Designing a minibinder against a phage terminase small subunit

The target is the small subunit of a phage terminase from Bacillota, or possibly one domain of it: MTSAKKIKESLIKQLENKGADVDHFLSLVDDYVWYFQQEKAMQEDIKIRGHSYKTKSASGYPINKENPSVKNAIMYNKQKLAILKELGLTTENVISDDDDEL

The starting design is a 70-residue minibinder: MSVEEMIEIFEEFAKNLSIPQLKQAVEHFKSRIASVSDDSEGNRDYKESLRRMIAIAEKLIAEKEAEENS

Backbone model:
């Protein structure tokens, strides 16, 4: 069972326990998983390219540029949290099921 | 309440996405719209929130494509 499947099953179970397993909430669970996967892809890009890298400005002047994946990872994580808030769930129930956190 | 927050968050970070990333998000949102029925007001409101995020992404795609053609 993948981490994405474990996350989805945990969120669905929490919705079932509170009687809120209606169609649009279940669709938001799928969106949560999608944002989770996007966040991981950004974190993997950060591992490859680093938090910043050398490049050139529009005028050709050498600069260090922040990897856009750093901000995107934060924003995907914020989307996940906004979804949990809409569902009335907490990140503790989701994160505690992750092997990497324990 | 939290739907408006999700749209605001998306609008802010979508400005930093590439055209391929924006198109991927549009396809994801369209797929969700296609899979959710219109049977409840909750479903209809959810689908409308996705349409709003699609509109944001498509506007950004058009702006970025215009910049590339200039």
């Amino acid at each position: 069972m993948t981490s994405a499947k474990k996350i989805k099953e945990s969120l669905i179970k929490q919705l079932e326990n509170k009687g809120a397993d209606v169609d649009h909430f279940l669709s938001l669970v799928d969106d949560y998983v999608w944002y989770f996967q996007q966040e991981k892809a950004m974190q993997e890009d950060i591992k490859i390219r680093g938090h910043s890298y050398k490049t050139k400005s529009a005028s050709g002047y050498p600069i260090n540029k922040e990897n856009p994946s750093v901000k995107n990872a934060i924003m995907y994580n914020k989307q996940k949290l906004a979804i949990l808030k809409e569902l009335g769930l907490t990140t503790e129930n989701v994160i505690s099921d992750d092997d990497d956190e324990l | 309440m939290s739907v408006e927050e999700m749209i605001e968050i998306f609008e802010e970070f979508a400005k930093n996405l590439s055209i391929p990333q924006l198109k991927q998000a549009v396809e994801h949102f369209k797929s969700r719209i296609a899979s959710v029925s219109d049977d409840s007001e909750g479903n209809r409101d959810y689908k409308e929130s996705l349409r709003r995020m699609i509109a944001i992404a498509e506007k950004l795609i058009a702006e970025k494509e215009a910049e590339e053609n200039s």

The site lies on the target's helices, mainly from Asp23 to Met42 and from Pro68 to Glu86. The binder's first helix lies along the latter stretch, while its second and third helices meet the former. Every structure and outcome here is computed rather than measured. Each round starts from the best design so far and is compared with it.

1. Leu17 to Phe in the binder is predicted to leave binding about as it is. This loop leucine only grazes the target's Asn72 and Tyr76, whereas the ring rests against both and against Met75. The binder's Phe13 also trades target Gln79 for Ile74 and Lys78. The added contact brings no clear gain, so Leu17 stays.

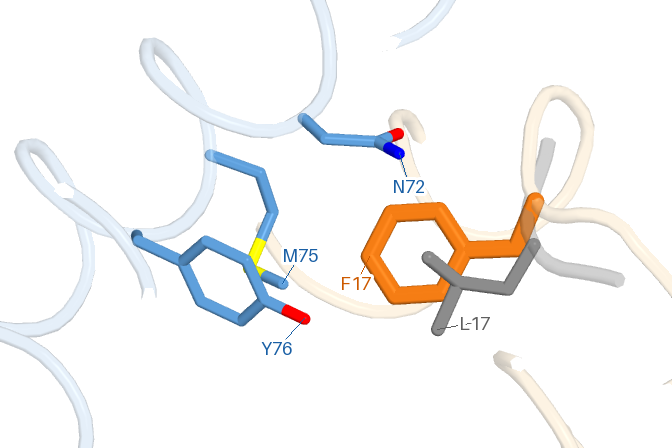
Leu17 to Phe beside target Asn72, Met75 and Tyr76, with the old side chain gray, the new one orange and target residues blue. Each close-up shows one of several predicted models, with close polar atoms joined by dashes; the text counts only contacts that most of the models share.

2. For Ser37 to Asp, Gly42 to Ala and Asn43 to Glu, the predicted binding outlook is negative. Binder Ser37 and Gly42 lightly touch target Asp23 and His24, respectively, and Asn43 hydrogen-bonds to the His24 backbone. The variant has no reliable placement. Added negative charge near Asp23 may be unfavorable, but the three effects cannot be separated.

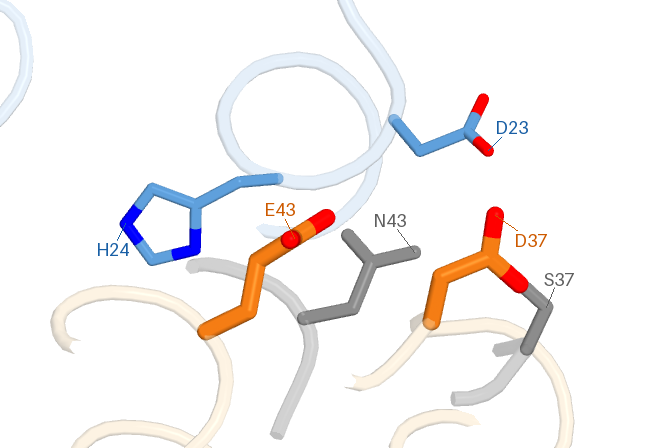
Asn43 to Glu and Ser37 to Asp, with target Asp23 and His24.

3. The model says Leu17 to Tyr, Gln24 to Ser and His28 to Val greatly weaken the interface. Binder Leu17 and Gln24 make only marginal contacts, but His28 hydrogen-bonds to target Asp31 and lies against Trp34. Valine cannot supply that bond, making it a plausible suspect, although the new complex is too uncertain to inspect.

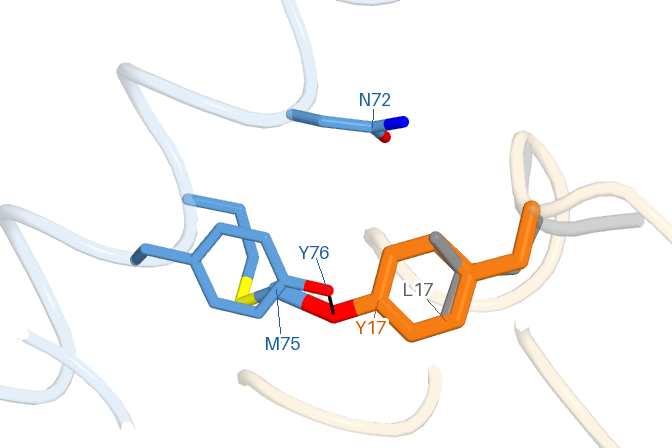
Leu17 to Tyr, with target Asn72, Met75 and Tyr76.

4. Met6 to Phe is expected to weaken binding. The binder's methionine rests on target Ala82 and Ile83, with a backbone hydrogen bond to Gln79. Phenylalanine yields no dependable pose, perhaps because a rigid ring fits poorly where a flexible chain can settle.

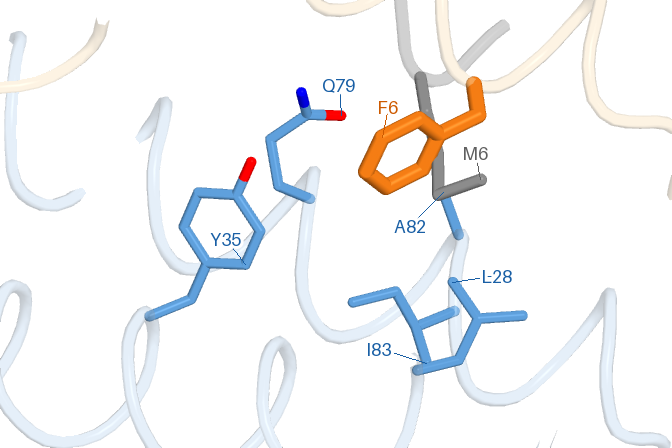
Met6 to Phe, with target Leu28, Tyr35, Gln79, Ala82 and Ile83.

5. His28 to Leu has a strongly negative predicted outlook. Binder His28 does two jobs, bonding to target Asp31 and packing against Trp34. Leucine, like the valine in round 3, offers neither a hydrogen-bonding side chain nor a flat ring. That loss probably explains why this substitution alone leaves the complex uncertain.

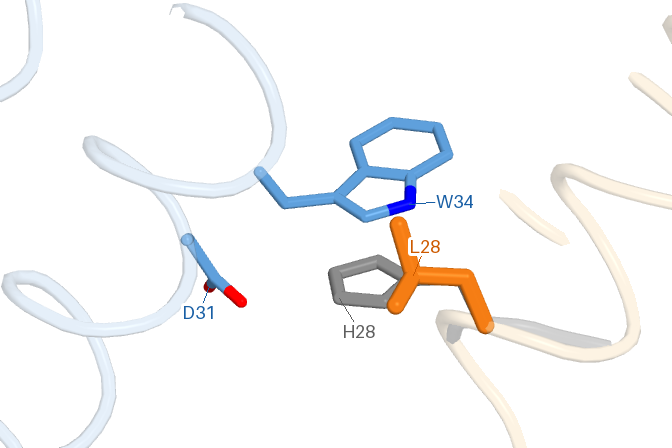
His28 to Leu, overlaid on the earlier design's pose, with target Asp31 and Trp34.

6. In the model, Phe10 to His, Asn43 to Asp and Tyr46 to Val sharply weaken the interface. Binder Phe10 only brushes target Gln79, and Asn43 bonds to the His24 backbone. Tyr46 covers target His24, Ser27 and Leu28 and hydrogen-bonds to Asp31, a reach that valine lacks. No convincing pose remains, and any of the three substitutions could contribute.

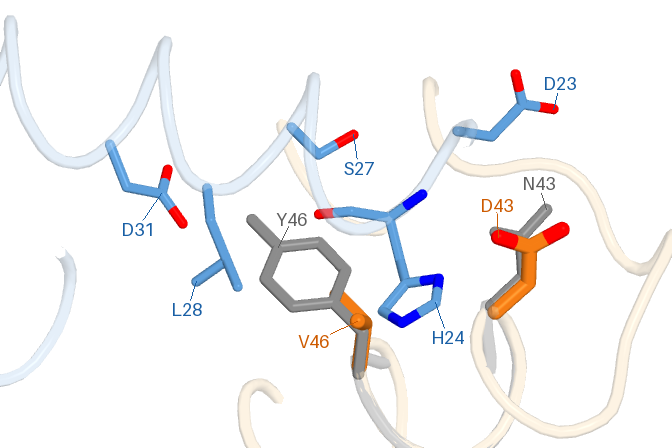
Tyr46 to Val and Asn43 to Asp, overlaid on the earlier design's pose, with target Asp23, His24, Ser27, Leu28 and Asp31.

7. Phe10 to Arg is predicted to weaken binding greatly. The variant cannot be placed with confidence, and the ring's faint contact with target Gln79 hardly explains so large a loss. Phe10 may help pack the binder's own helices, a role for which charged arginine is poorly suited.

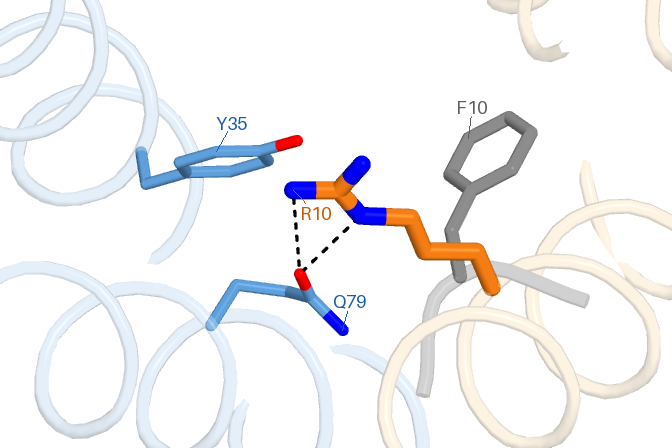
Phe10 to Arg, with target Tyr35 and Gln79.

8. With Asn16 to Arg and Tyr46 to Phe, the computed outlook is very poor. Binder Asn16 sits at the edge of target Lys71 and Asn72, so arginine could bring like charges together. Phenylalanine keeps the ring of Tyr46 but drops the hydroxyl that can bond to target Asp31. Without a trustworthy pose, both explanations remain open.

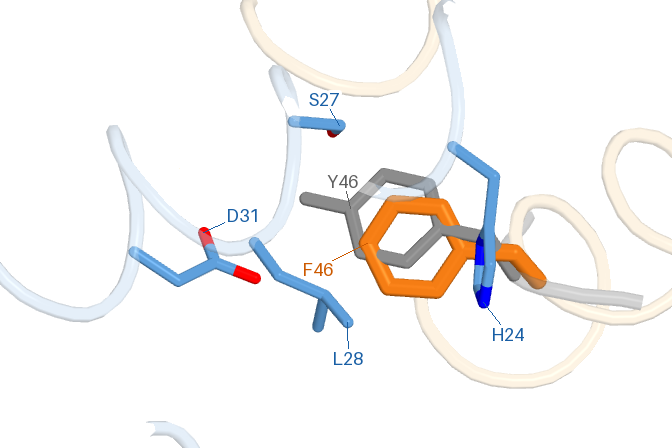
Tyr46 to Phe, with target His24, Ser27, Leu28 and Asp31.

9. The model says Ser2 to Asn, Phe13 to Val and Arg32 to Tyr weaken the interface severely. Binder Ser2 hydrogen-bonds to target Glu86, Phe13 lies on Met75, Tyr76 and Gln79, and Arg32 forms salt bridges with Asp30 and Asp31. Losing the positive charge beside that acidic pair may matter, but three contact points change together and the resulting pose is unreliable.

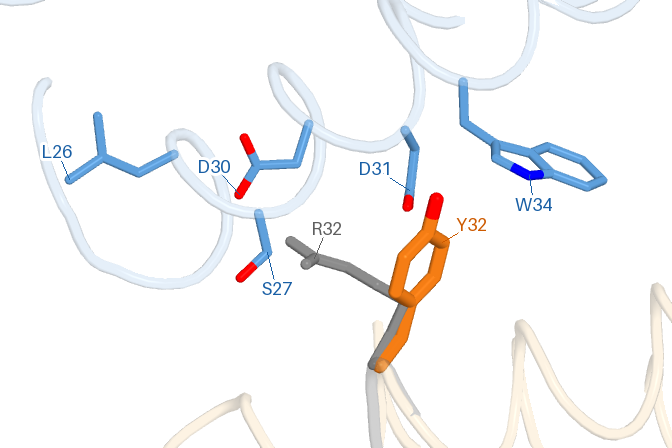
Arg32 to Tyr, overlaid on the earlier design's pose, with target Leu26, Ser27, Asp30, Asp31 and Trp34.

10. Phe10 to Tyr is predicted to strengthen binding. Where phenylalanine skims target Gln79, tyrosine packs against Met75. Binder Leu17 also reaches Met75, and Phe13 shifts as in round 1. Unlike arginine, tyrosine preserves the large aromatic ring, and its extra reach may improve the fit around Met75. No hydrogen bond from its hydroxyl to the target appears. Tyr10 is carried forward.

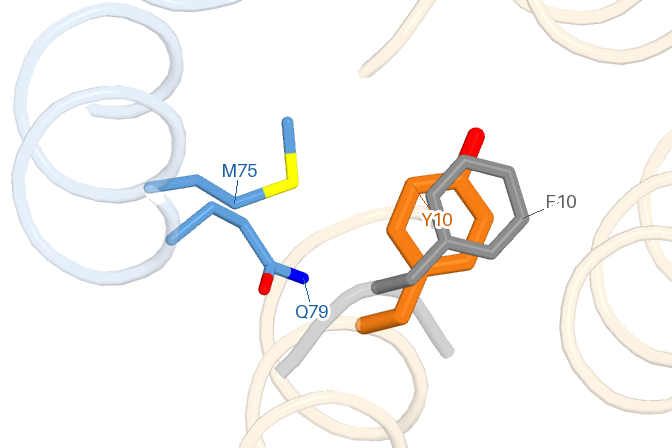
Phe10 to Tyr, with target Met75 and Gln79.

11. For Phe13 to Ser and Lys30 to Glu, the predicted outlook is positive. Binder Phe13 touches target Ile74, Met75 and Lys78, while serine retains only Met75. Binder position 30 makes no lasting target contact in either form. Elsewhere, binder Asn16 gains a backbone hydrogen bond to target Asn72, Leu17 meets Tyr76, and Ala25 meets Trp34, though Arg32 loses its salt bridge to Asp31. Removing bulk may let the binder settle differently, but neither substitution is tested alone. Both are kept.

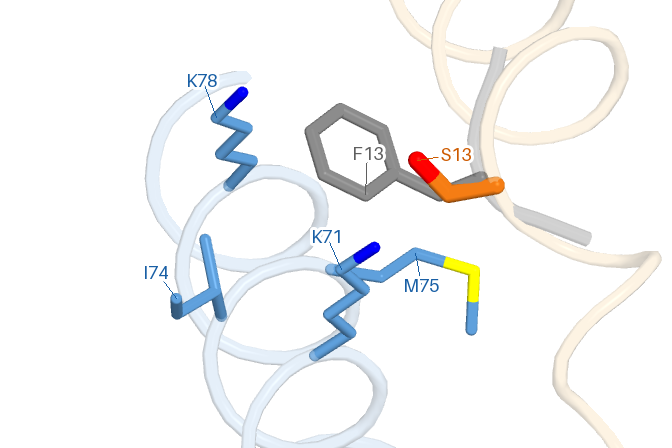
Phe13 to Ser, with target Lys71, Ile74, Met75 and Lys78.

12. According to the model, Ile9 to Leu, Ala14 to Leu and Arg32 to Asn greatly weaken the interface. Binder Ile9 lies against target Met75, Lys78 and Gln79, Ala14 has no steady contact, and Arg32 bonds to Ser27 and pairs with Asp30. As in round 9, the pose becomes uncertain in a variant lacking this arginine, though the two leucines could also disturb packing.

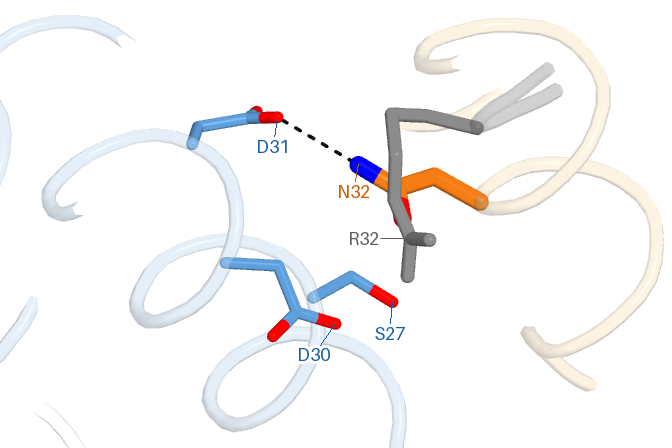
Arg32 to Asn, with target Ser27, Asp30 and Asp31.

13. Ile9 to Ser, Leu17 to Asn and Gly42 to Ser are expected to weaken binding greatly. Binder Ile9 and Leu17 both rest on target Met75, with Leu17 also covering Asn72 and Tyr76, while Gly42 scarcely meets His24. No secure pose emerges. Polar replacements plausibly strip away the hydrophobic cover around Met75, but the individual costs are unknown.

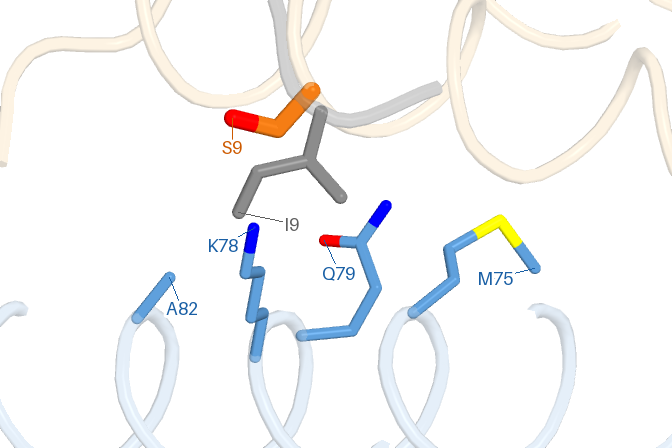
Ile9 to Ser, overlaid on the earlier design's pose, with target Met75, Lys78, Gln79 and Ala82.

14. Met1 to Gln, Gln21 to Glu and Lys59 to Arg have a positive computed outlook. In the binder, position 1 loses a faint contact with target Glu86, position 21 still only grazes Met42 and Asn72, and position 59 stays off the interface. Binder Met6 gains contact with target Glu86. These small shifts do not explain the improvement. All three substitutions go forward.

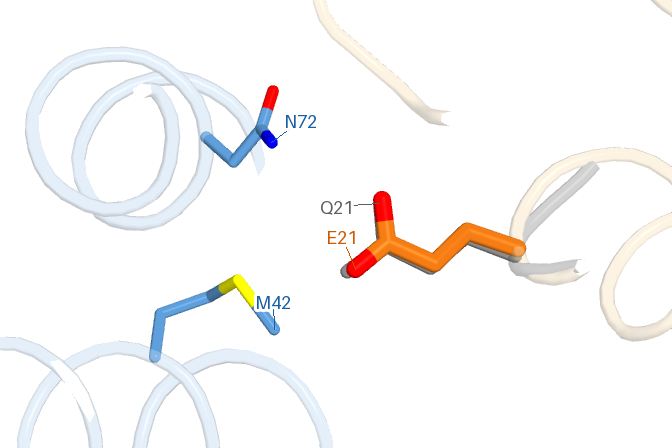
Gln21 to Glu, with target Met42 and Asn72.

15. The model says Ala25 to Lys weakens the interface sharply. The binder's alanine sits directly against target Trp34, and lysine leaves no credible pose. The space probably suits a methyl group much better than a long, charged chain.

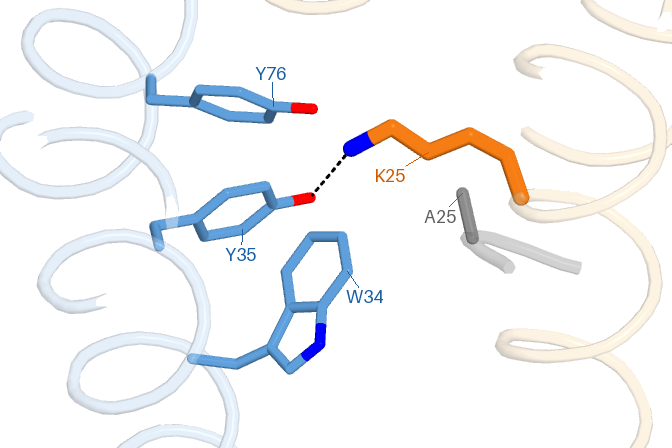
Ala25 to Lys, with target Trp34, Tyr35 and Tyr76.

16. Met6 to Leu is predicted to leave binding roughly unchanged. Leucine preserves the backbone bond to target Gln79 and the packing on Ala82 and Ile83, while trading contact with Glu86 for packing on Gln79. Binder Glu21 also settles against target Met42. Together with round 4, this suggests that an aliphatic chain fits here better than a ring. Met6 is retained.

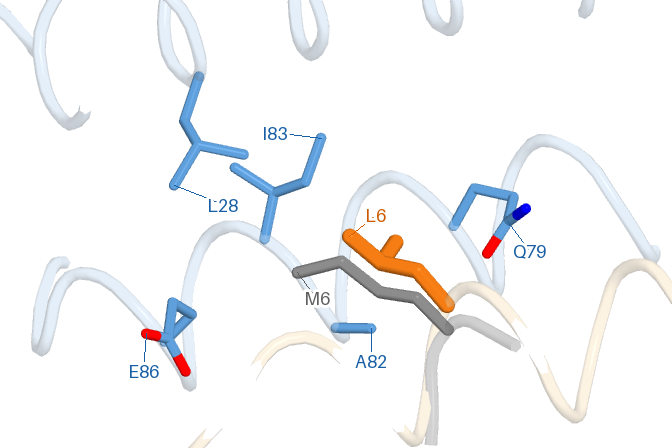
Met6 to Leu, with target Leu28, Gln79, Ala82, Ile83 and Glu86.

The best design overall comes from round 14 and carries Gln1, Tyr10, Ser13, Glu21, Glu30 and Arg59. It is predicted to bind far better than the start, with a confidently modelled interface. Its sequence is: QSVEEMIEIYEESAKNLSIPELKQAVEHFESRIASVSDDSEGNRDYKESLRRMIAIAERLIAEKEAEENS

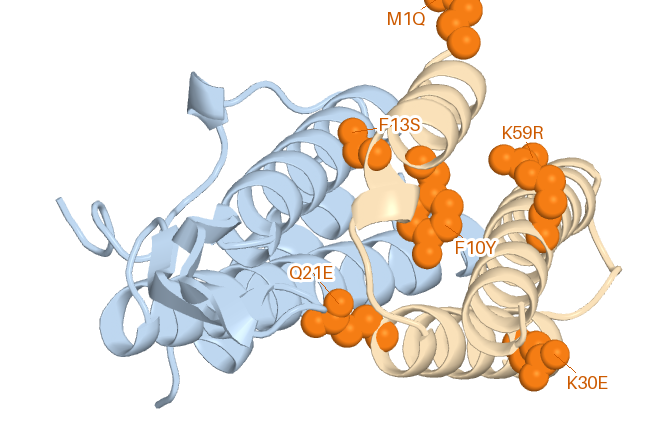
The final complex, with the target pale blue, the binder pale orange and the side chains that differ from the start as orange spheres.

Along the target's Lys71 to Glu86 stretch, the predictions favor mostly hydrophobic packing: methionine or leucine at binder position 6, tyrosine at 10, and retention of Ile9 and Leu17. A small serine is accommodated at 13. At one end, binder Ser2 and Glu5 meet the target's Lys85, with Glu5 forming a salt bridge, and at the other, binder Asn16 bonds to target Asn72.

From target His24 to Trp34, the predictions favor a small residue at binder position 25 and histidine at 28, which combines ring packing with a bond to Asp31. They also support keeping binder Arg32 beside the target's acidic pair, Asn43 at the His24 backbone, and Tyr46 bonded to Ser27 and Asp31, although these three are only ever changed alongside other residues. The clearest substitutions to avoid, each predicted to weaken binding on its own, are phenylalanine at binder position 6, arginine at 10, lysine at 25 and leucine at 28.